Side-chain substitutions in a minibinder for arylsulfate sulfotransferase

The starting design is a 91-residue minibinder that lays its third strand alongside a strand of its target, an arylsulfate sulfotransferase from Alphaproteobacteria (possibly just one domain of it).

Target sequence: MKSLVIKRSIVIGGHKTSVSLEEAFWQELKRIAGHQRVTLSSVVGSIDMQRQQGNLSSAIRLFVLEQTRARALDANAQRPDNGAEVSAAG

Starting design: GYQTIELRSSSGRTVTVTAPDMDVNTLRQILSQALRIIERYAREDPADGNEAIFIVPGLQASTGEVYELELRATLDDKGEVAPLVLLRVRQ

This is the structural model for those sequences.
Amino acid sequence: MKSLVIKRSIVIGGHKTSVSLEEAFWQELKRIAGHQRVTLSSVVGSIDMQRQQGNLSSAIRLFVLEQTRARALDANAQRPDNGAEVSAAG
Amino acid sequence: GYQTIELRSSSGRTVTVTAPDMDVNTLRQILSQALRIIERYAREDPADGNEAIFIVPGLQASTGEVYELELRATLDDKGEVAPLVLLRVRQ
């Protein structure tokens, strides 16, 4: 499976920031923004303002990973019979 | 459904935009703003490739509604914007 890196130029606050990410990360970032009812540029701007690293693309990938892990944990909490009960004590 | 909208570049050339089927007056207003912004940044970063994808927030229609657009811009050899394709519209 190919994982294309796609550059998008985001115009925020009177300047341009270019970000290159694999398409899967772009799609997940768009999904996160939609779920949080904020724009894509707003999420990127927040990450850019808060990051400690000098690489915005890496900061975004870490943000996506963190959000994905949090979503997976929340989904498991909403599934009382998630796999852990395969070996019934009966 | 989509449609074609014609805008004028800062140099007076016609720029064709492929866009979804929505209110033409709204589209003209927000796309005209987006085109000016894209033209500015195309000159700052003349591309080795002829396409660039822009995410442009804060575009205000006369109705007061604010939009974010994602556009694919084709750039010519001089860095001028040729056709645009509107990929995503968000309020």

Binder Ile53 and Ile55 join the strands through backbone hydrogen bonds with target Ser9 and Val11. On one side, the binder's first helix and the following loop meet target Val11, His15 and Lys16. On the other, its fourth strand reaches target Arg8, Lys30 and Thr39 through Ser41. Every structure and outcome here comes from computing and comparing predicted complexes, not from measurement. Each variant is made from and judged against the baseline, the best design so far.

1. What happens with Phe54Ile, in the binder's third strand? Prediction: binding is far weaker. Phe54 rests against target Ser9, and with isoleucine there the binder cannot be placed reliably. The flat ring may supply support that this baseline needs.

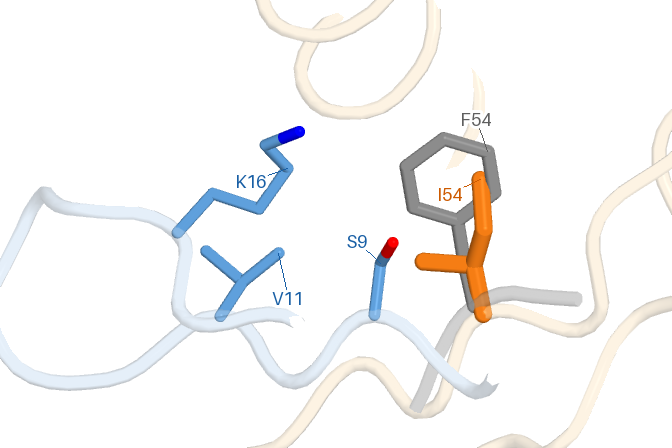
Phe54Ile overlaid on the baseline pose near target Ser9, Val11 and Lys16, with the old side chain gray, the new one orange and target residues blue. Dashes in these pictures mark polar contacts in a single prediction; a bond that most other predictions lack is treated as absent in the text.

2. How does Glu70Trp, in the fourth strand, fare? Prediction: affinity falls sharply. Glu70 forms salt bridges with target Arg8 and Lys30, which a bulky, neutral tryptophan cannot do. That loss may be why no dependable binding mode emerges.

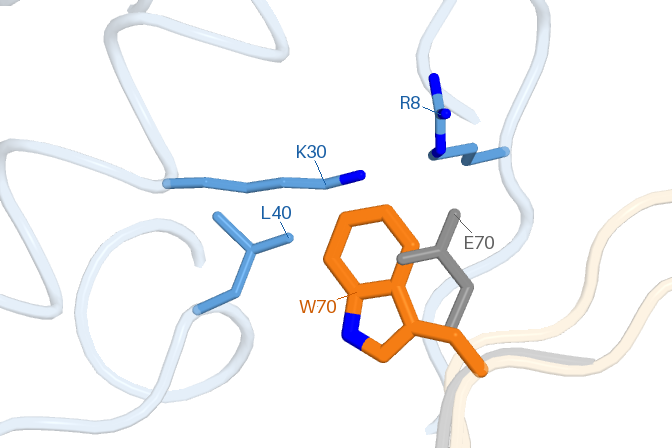
Glu70Trp overlaid on the baseline pose, with target Arg8, Lys30 and Leu40.

3. What does Glu68Asn do on the same strand? Prediction: the variant binds much more weakly. Glu68 lies against target Thr39 and Leu40 and hydrogen-bonds to the backbone of Leu40 and Ser41, as well as to the Ser41 side chain. Exposed backbone amides at the start of a helix generally welcome a carboxylate. The shorter, neutral asparagine probably suits this spot poorly, though the variant's placement is uncertain.

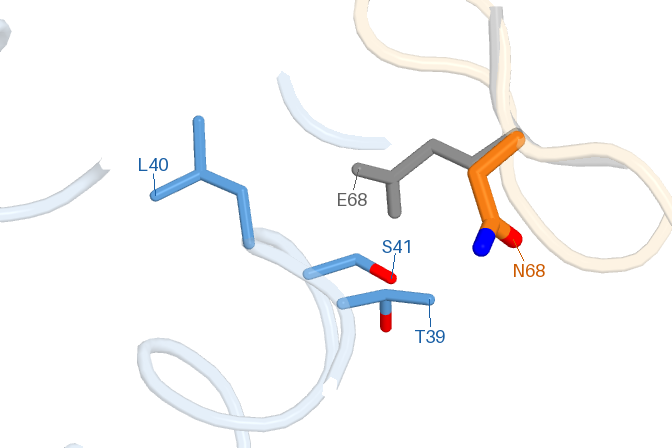
Glu68Asn overlaid on the baseline pose, with target Thr39, Leu40 and Ser41.

4. Does Ile53Met, in the pairing strand, make a difference? Prediction: binding is reduced. Both residues touch target Arg8 and keep the backbone hydrogen bond with Ser9, so the contacts do not explain the drop. Isoleucine's greater preference for strands may contribute.

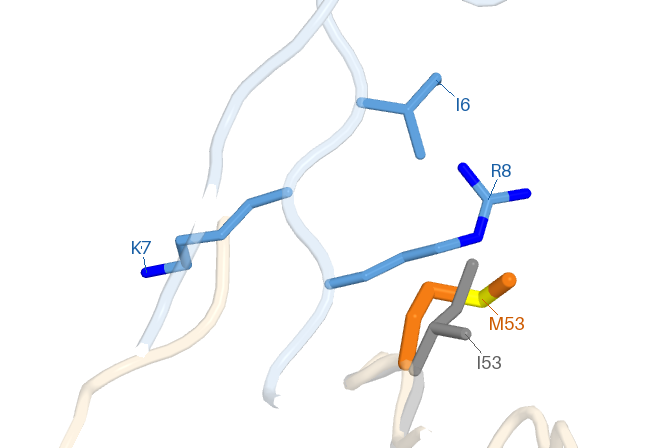
Ile53Met beside target Ile6, Lys7 and Arg8.

5. What follows from Arg90Trp, in the fifth strand? Prediction: binding is essentially unchanged. A hydrogen bond to the backbone of target Val38 gives way to packing against Lys30, Thr39 and Leu40, while binder Glu68 adds contacts with target Thr39 and Ser41. The exchange appears even, and Arg90 stays.

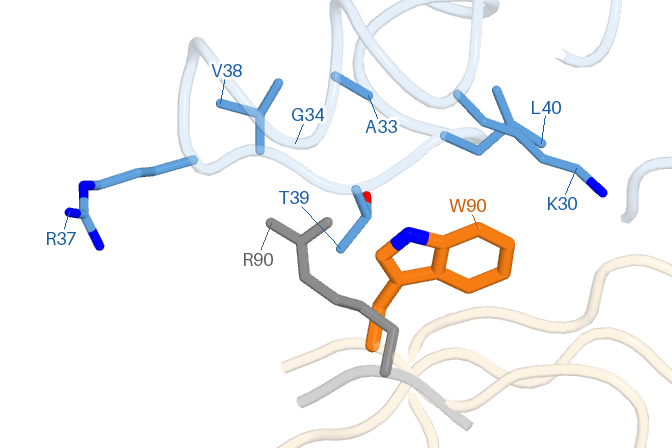
Arg90Trp among target residues including Lys30, Val38, Thr39 and Leu40.

6. What about Tyr41Arg in the first helix, together with Asp45Ala in the next loop? Prediction: the pair underperforms badly in silico. In the baseline, Tyr41 touches target Val11, His15 and Lys16, and Asp45 forms a salt bridge with that lysine. The variant has no trustworthy pose. Adding a positive charge and removing a negative one near Lys16 could be unfavorable, but neither substitution can be blamed alone.

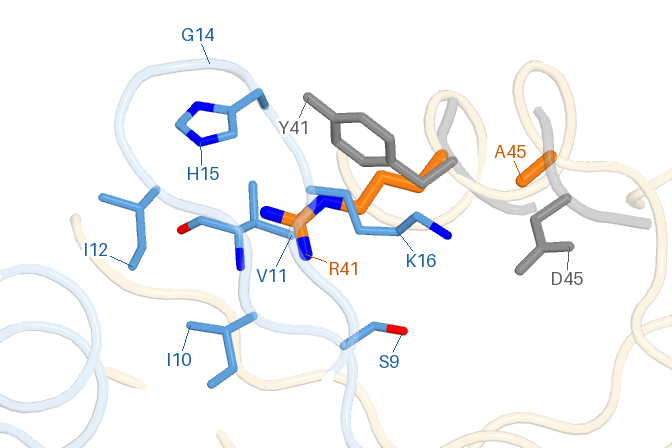
Tyr41Arg and Asp45Ala overlaid on the baseline pose, with target residues including Val11, Gly14, His15 and Lys16.

7. How does the design respond to Glu70Asp? Prediction: binding is greatly reduced. Aspartate keeps the charge but is one methylene shorter, and the complex is no longer modelled with confidence. In this baseline, bridging target Arg8 and Lys30 seems to take reach as well as charge.

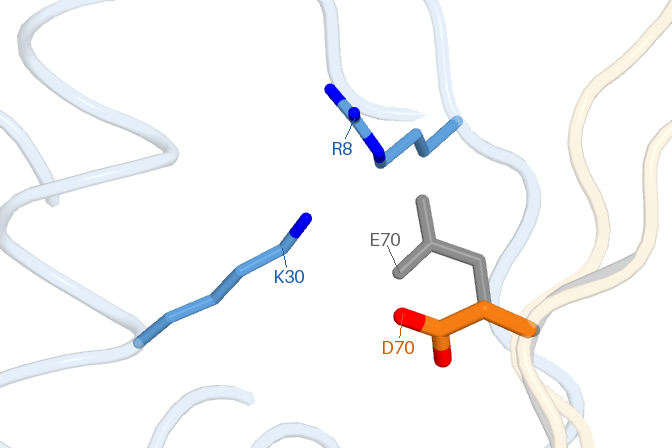
Glu70Asp overlaid on the baseline pose, with target Arg8 and Lys30.

8. What comes of combining Phe54Thr and Pro57Trp in the third strand? Prediction: affinity falls steeply. The substitutions remove the ring beside target Ser9 and put a large side chain where proline meets target Val11 and Ser41. Lost packing or crowding could be responsible, but their effects cannot be separated and no reliable arrangement is found.

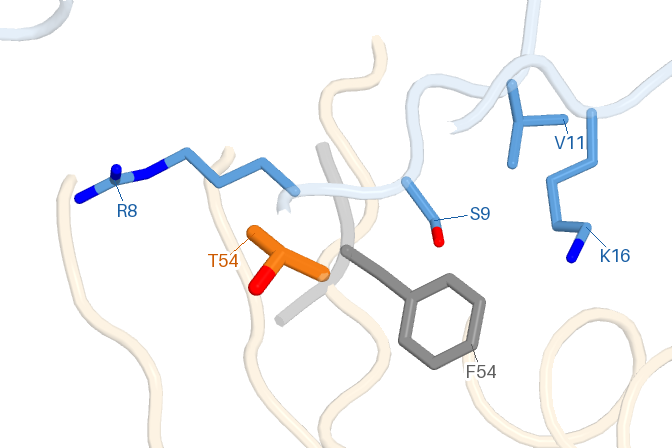
Phe54Thr overlaid on the baseline pose, with target Arg8, Ser9, Val11 and Lys16.

9. Where does Tyr41Val leave the design? Prediction: it binds more tightly, and this variant becomes the baseline. Valine keeps contact with target Lys16 but gives up tyrosine's packing against Val11 and His15 and its hydrogen bonds to the Gly14 and His15 backbone. Meanwhile, binder Arg40 hydrogen-bonds to the backbone of target Gly14, and binder Asp45 gains a backbone hydrogen bond with target Lys16. A compact, neutral side chain may let these neighbors settle against the target.

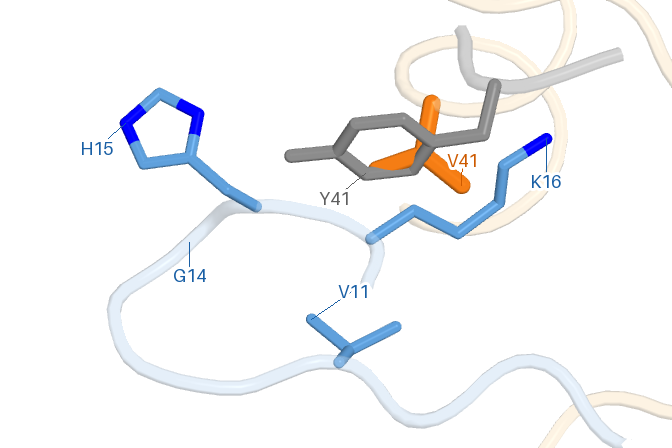
Tyr41Val with target Val11, Gly14, His15 and Lys16.

10. What is the effect of Ala52Glu, in the third strand? Prediction: affinity rises, so Glu52 joins Val41 in the baseline. Alanine makes no lasting contact, whereas glutamate lies against target Ser9 and Lys16, hydrogen-bonding to the serine and pairing with the lysine's charge. These gains apparently outweigh the salt bridges lost between binder Asp45 and target Lys16, and between binder Asp48 and target Lys7.

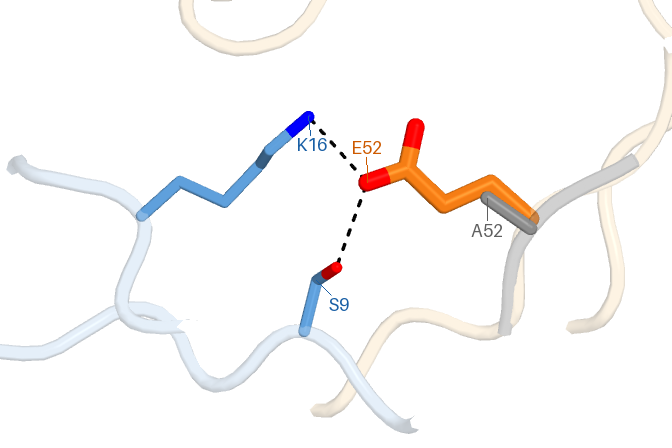
Ala52Glu with target Ser9 and Lys16.

11. How does Glu68Asp compare? Prediction: binding is much weaker. Aspartate only grazes target Thr39, Leu40 and Ser41, and glutamate's hydrogen bonds disappear. Among other shifts, binder Ile55 trades contact with target Leu40 for Trp26. Since the charge is the same, length is the likely issue.

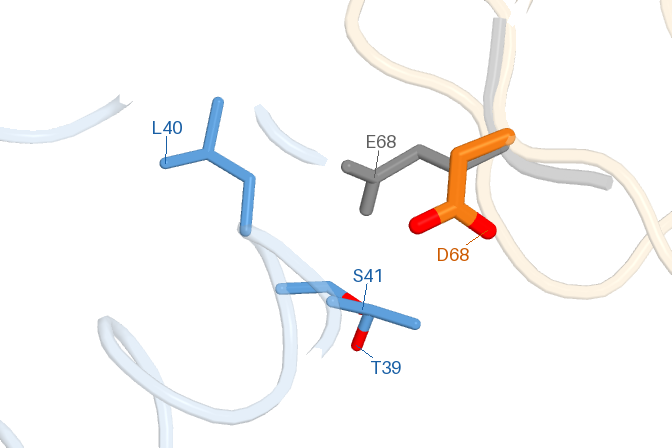
Glu68Asp with target Thr39, Leu40 and Ser41.

12. What if Glu68Trp and Glu70Asp come together? Prediction: the variant underperforms by a wide margin in silico. No convincing complex forms in the model. Tryptophan removes the carboxylate facing target Leu40 and Ser41, and aspartate shortens the side chain facing Arg8 and Lys30. Glu70Asp alone is costly in the starting design, so tryptophan's share is unknown.

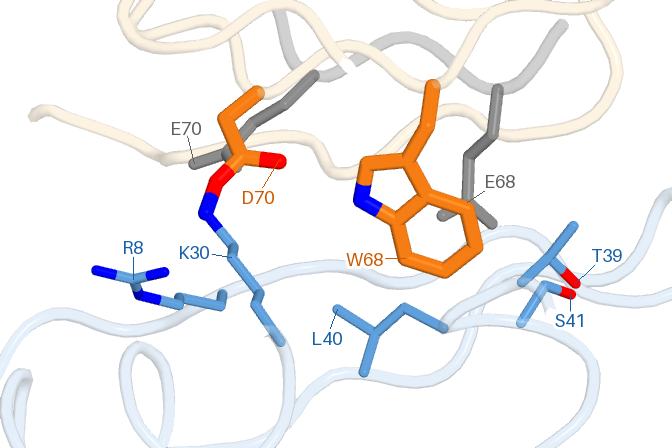
Glu68Trp and Glu70Asp with target Arg8, Lys30, Thr39, Leu40 and Ser41.

13. What does Ile55Tyr bring to the pairing strand? Prediction: affinity falls. Tyrosine retains the backbone pairing and the contacts with target Arg8, Ile10 and Leu40, reaches Trp26, and hydrogen-bonds to Arg8. However, binder Glu70 loses its salt bridge and packing with that arginine, and binder Arg88 no longer rests against target Lys30. The larger ring may gain its contacts at its neighbors' expense.

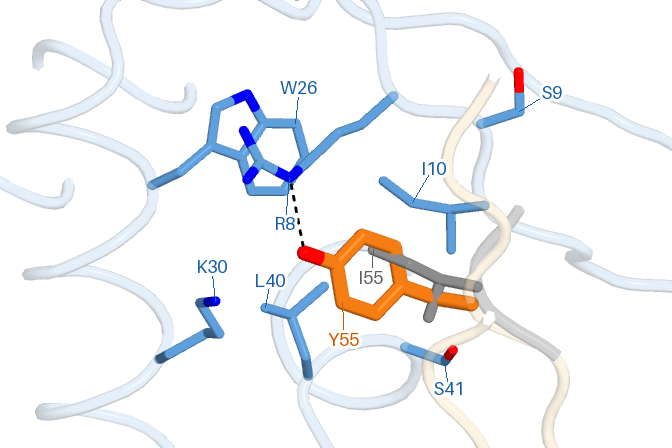
Ile55Tyr among target residues including Arg8, Ile10, Trp26 and Leu40.

14. How do Ala42Leu in the first helix and Arg88Asp in the fifth strand perform together? Prediction: binding is stronger, and both enter the baseline. Arg88 holds a positive charge near target Lys30, whereas Asp88 forms a salt bridge with it. Leu42 just brushes target Lys16, where alanine has no steady contact. Elsewhere, binder Glu44, Asp48 and Ile55 gain contacts with target His15, Lys7 and Trp26, respectively, while some packing against target Arg8 is lost. Turning repulsion into attraction is a plausible explanation, but neither substitution is tested alone.

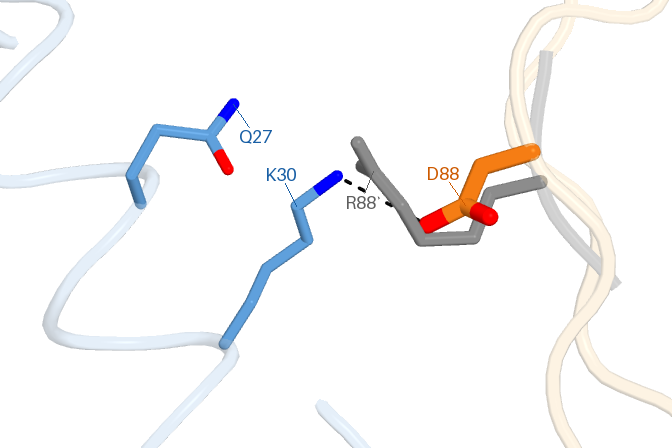
Arg88Asp with target Gln27 and Lys30.

15. What results when Glu44Arg, in the first helix, accompanies Phe54Ile? Prediction: affinity stays about level, and neither is kept. Arg44 loses glutamate's hydrogen bond to target His15, and Ile54 only skims target Ser9 and Val11, while binder Ile55 regains contact with target Arg8. The contrast with the first variant is not explained by these contacts. Perhaps the interface now depends less on the ring, or Arg44 compensates.

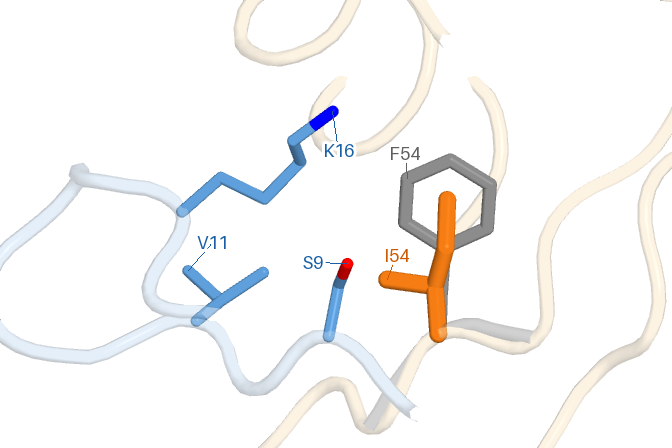
Phe54Ile with target Ser9, Val11 and Lys16.

16. And when the loop substitution Asp48Tyr accompanies Glu70Asp? Prediction: binding is roughly unchanged, and the baseline stands. Tyr48 gives up the salt bridge with target Lys7, and Asp70 pairs with target Lys30 but no longer with Arg8. Substitutions adopted since the seventh variant, perhaps the nearby Asp88, may cushion the shorter side chain, though an effect of Tyr48 cannot be excluded.

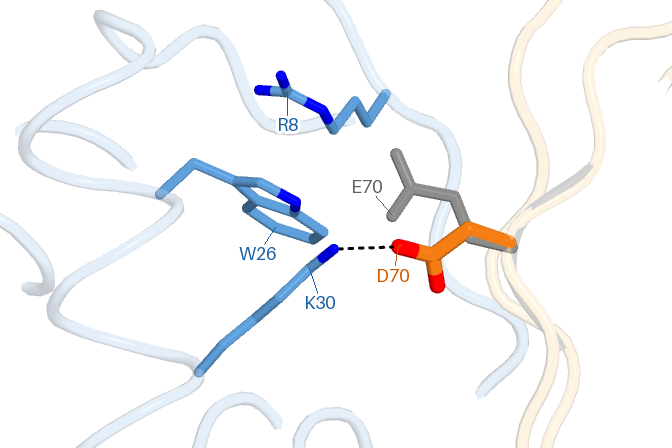
Glu70Asp with target Arg8, Trp26 and Lys30.

17. What happens with Glu68Leu? Prediction: the variant binds far more weakly. Leucine sits against target Leu40 and Ser41, but its side chain cannot hydrogen-bond to them. Filling the space seems a poor replacement for glutamate's polar contacts.

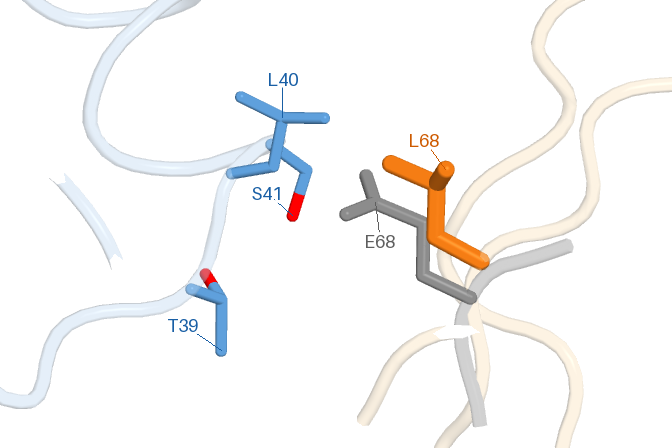
Glu68Leu with target Thr39, Leu40 and Ser41.

The best design overall is the fourteenth variant, carrying Tyr41Val, Ala42Leu, Ala52Glu and Arg88Asp. It is predicted to bind far more tightly than the start, and its interface is modelled with confidence.

Final design: GYQTIELRSSSGRTVTVTAPDMDVNTLRQILSQALRIIERVLREDPADGNEEIFIVPGLQASTGEVYELELRATLDDKGEVAPLVLLDVRQ

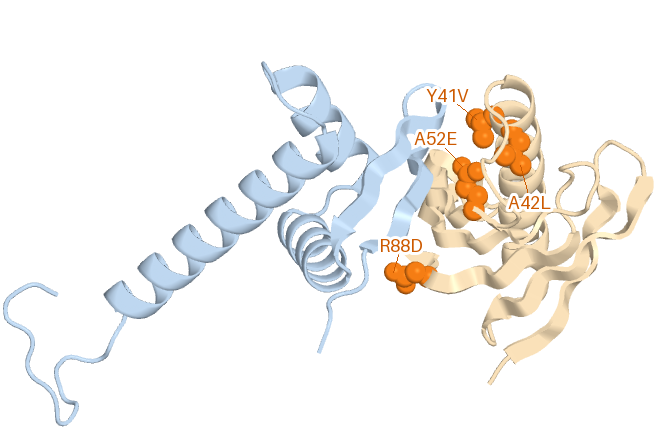
The final complex, with the target pale blue, the binder pale orange and side chains that differ from the start as orange spheres.

For this target, the predictions favor a binder strand that pairs with target Ser9 and Val11 and carries hydrophobic side chains: Ile53, Phe54, Ile55 and Pro57. Isoleucine is preferred to methionine at 53 and to tyrosine at 55. The clearest preference is for binder Glu68, whose carboxylate reaches the backbone of target Leu40 and Ser41. Every variant that replaces it has much weaker predicted binding.

Around this core, the predictions favor acidic side chains facing the target's basic ones: binder Glu52 toward Lys16, Glu70 toward Arg8 and Lys30, and Asp88, tested only alongside Leu42, toward Lys30. A compact valine suits binder position 41, while position 90 accepts arginine or tryptophan. The changes to avoid are shortening or neutralizing Glu68, adding bulk that disturbs salt bridges, and probably placing positive charge at binder positions 41 or 88. Phe54 and Glu70 are safest retained, since their replacements are tolerated only in paired substitutions on a baseline with stronger predicted binding.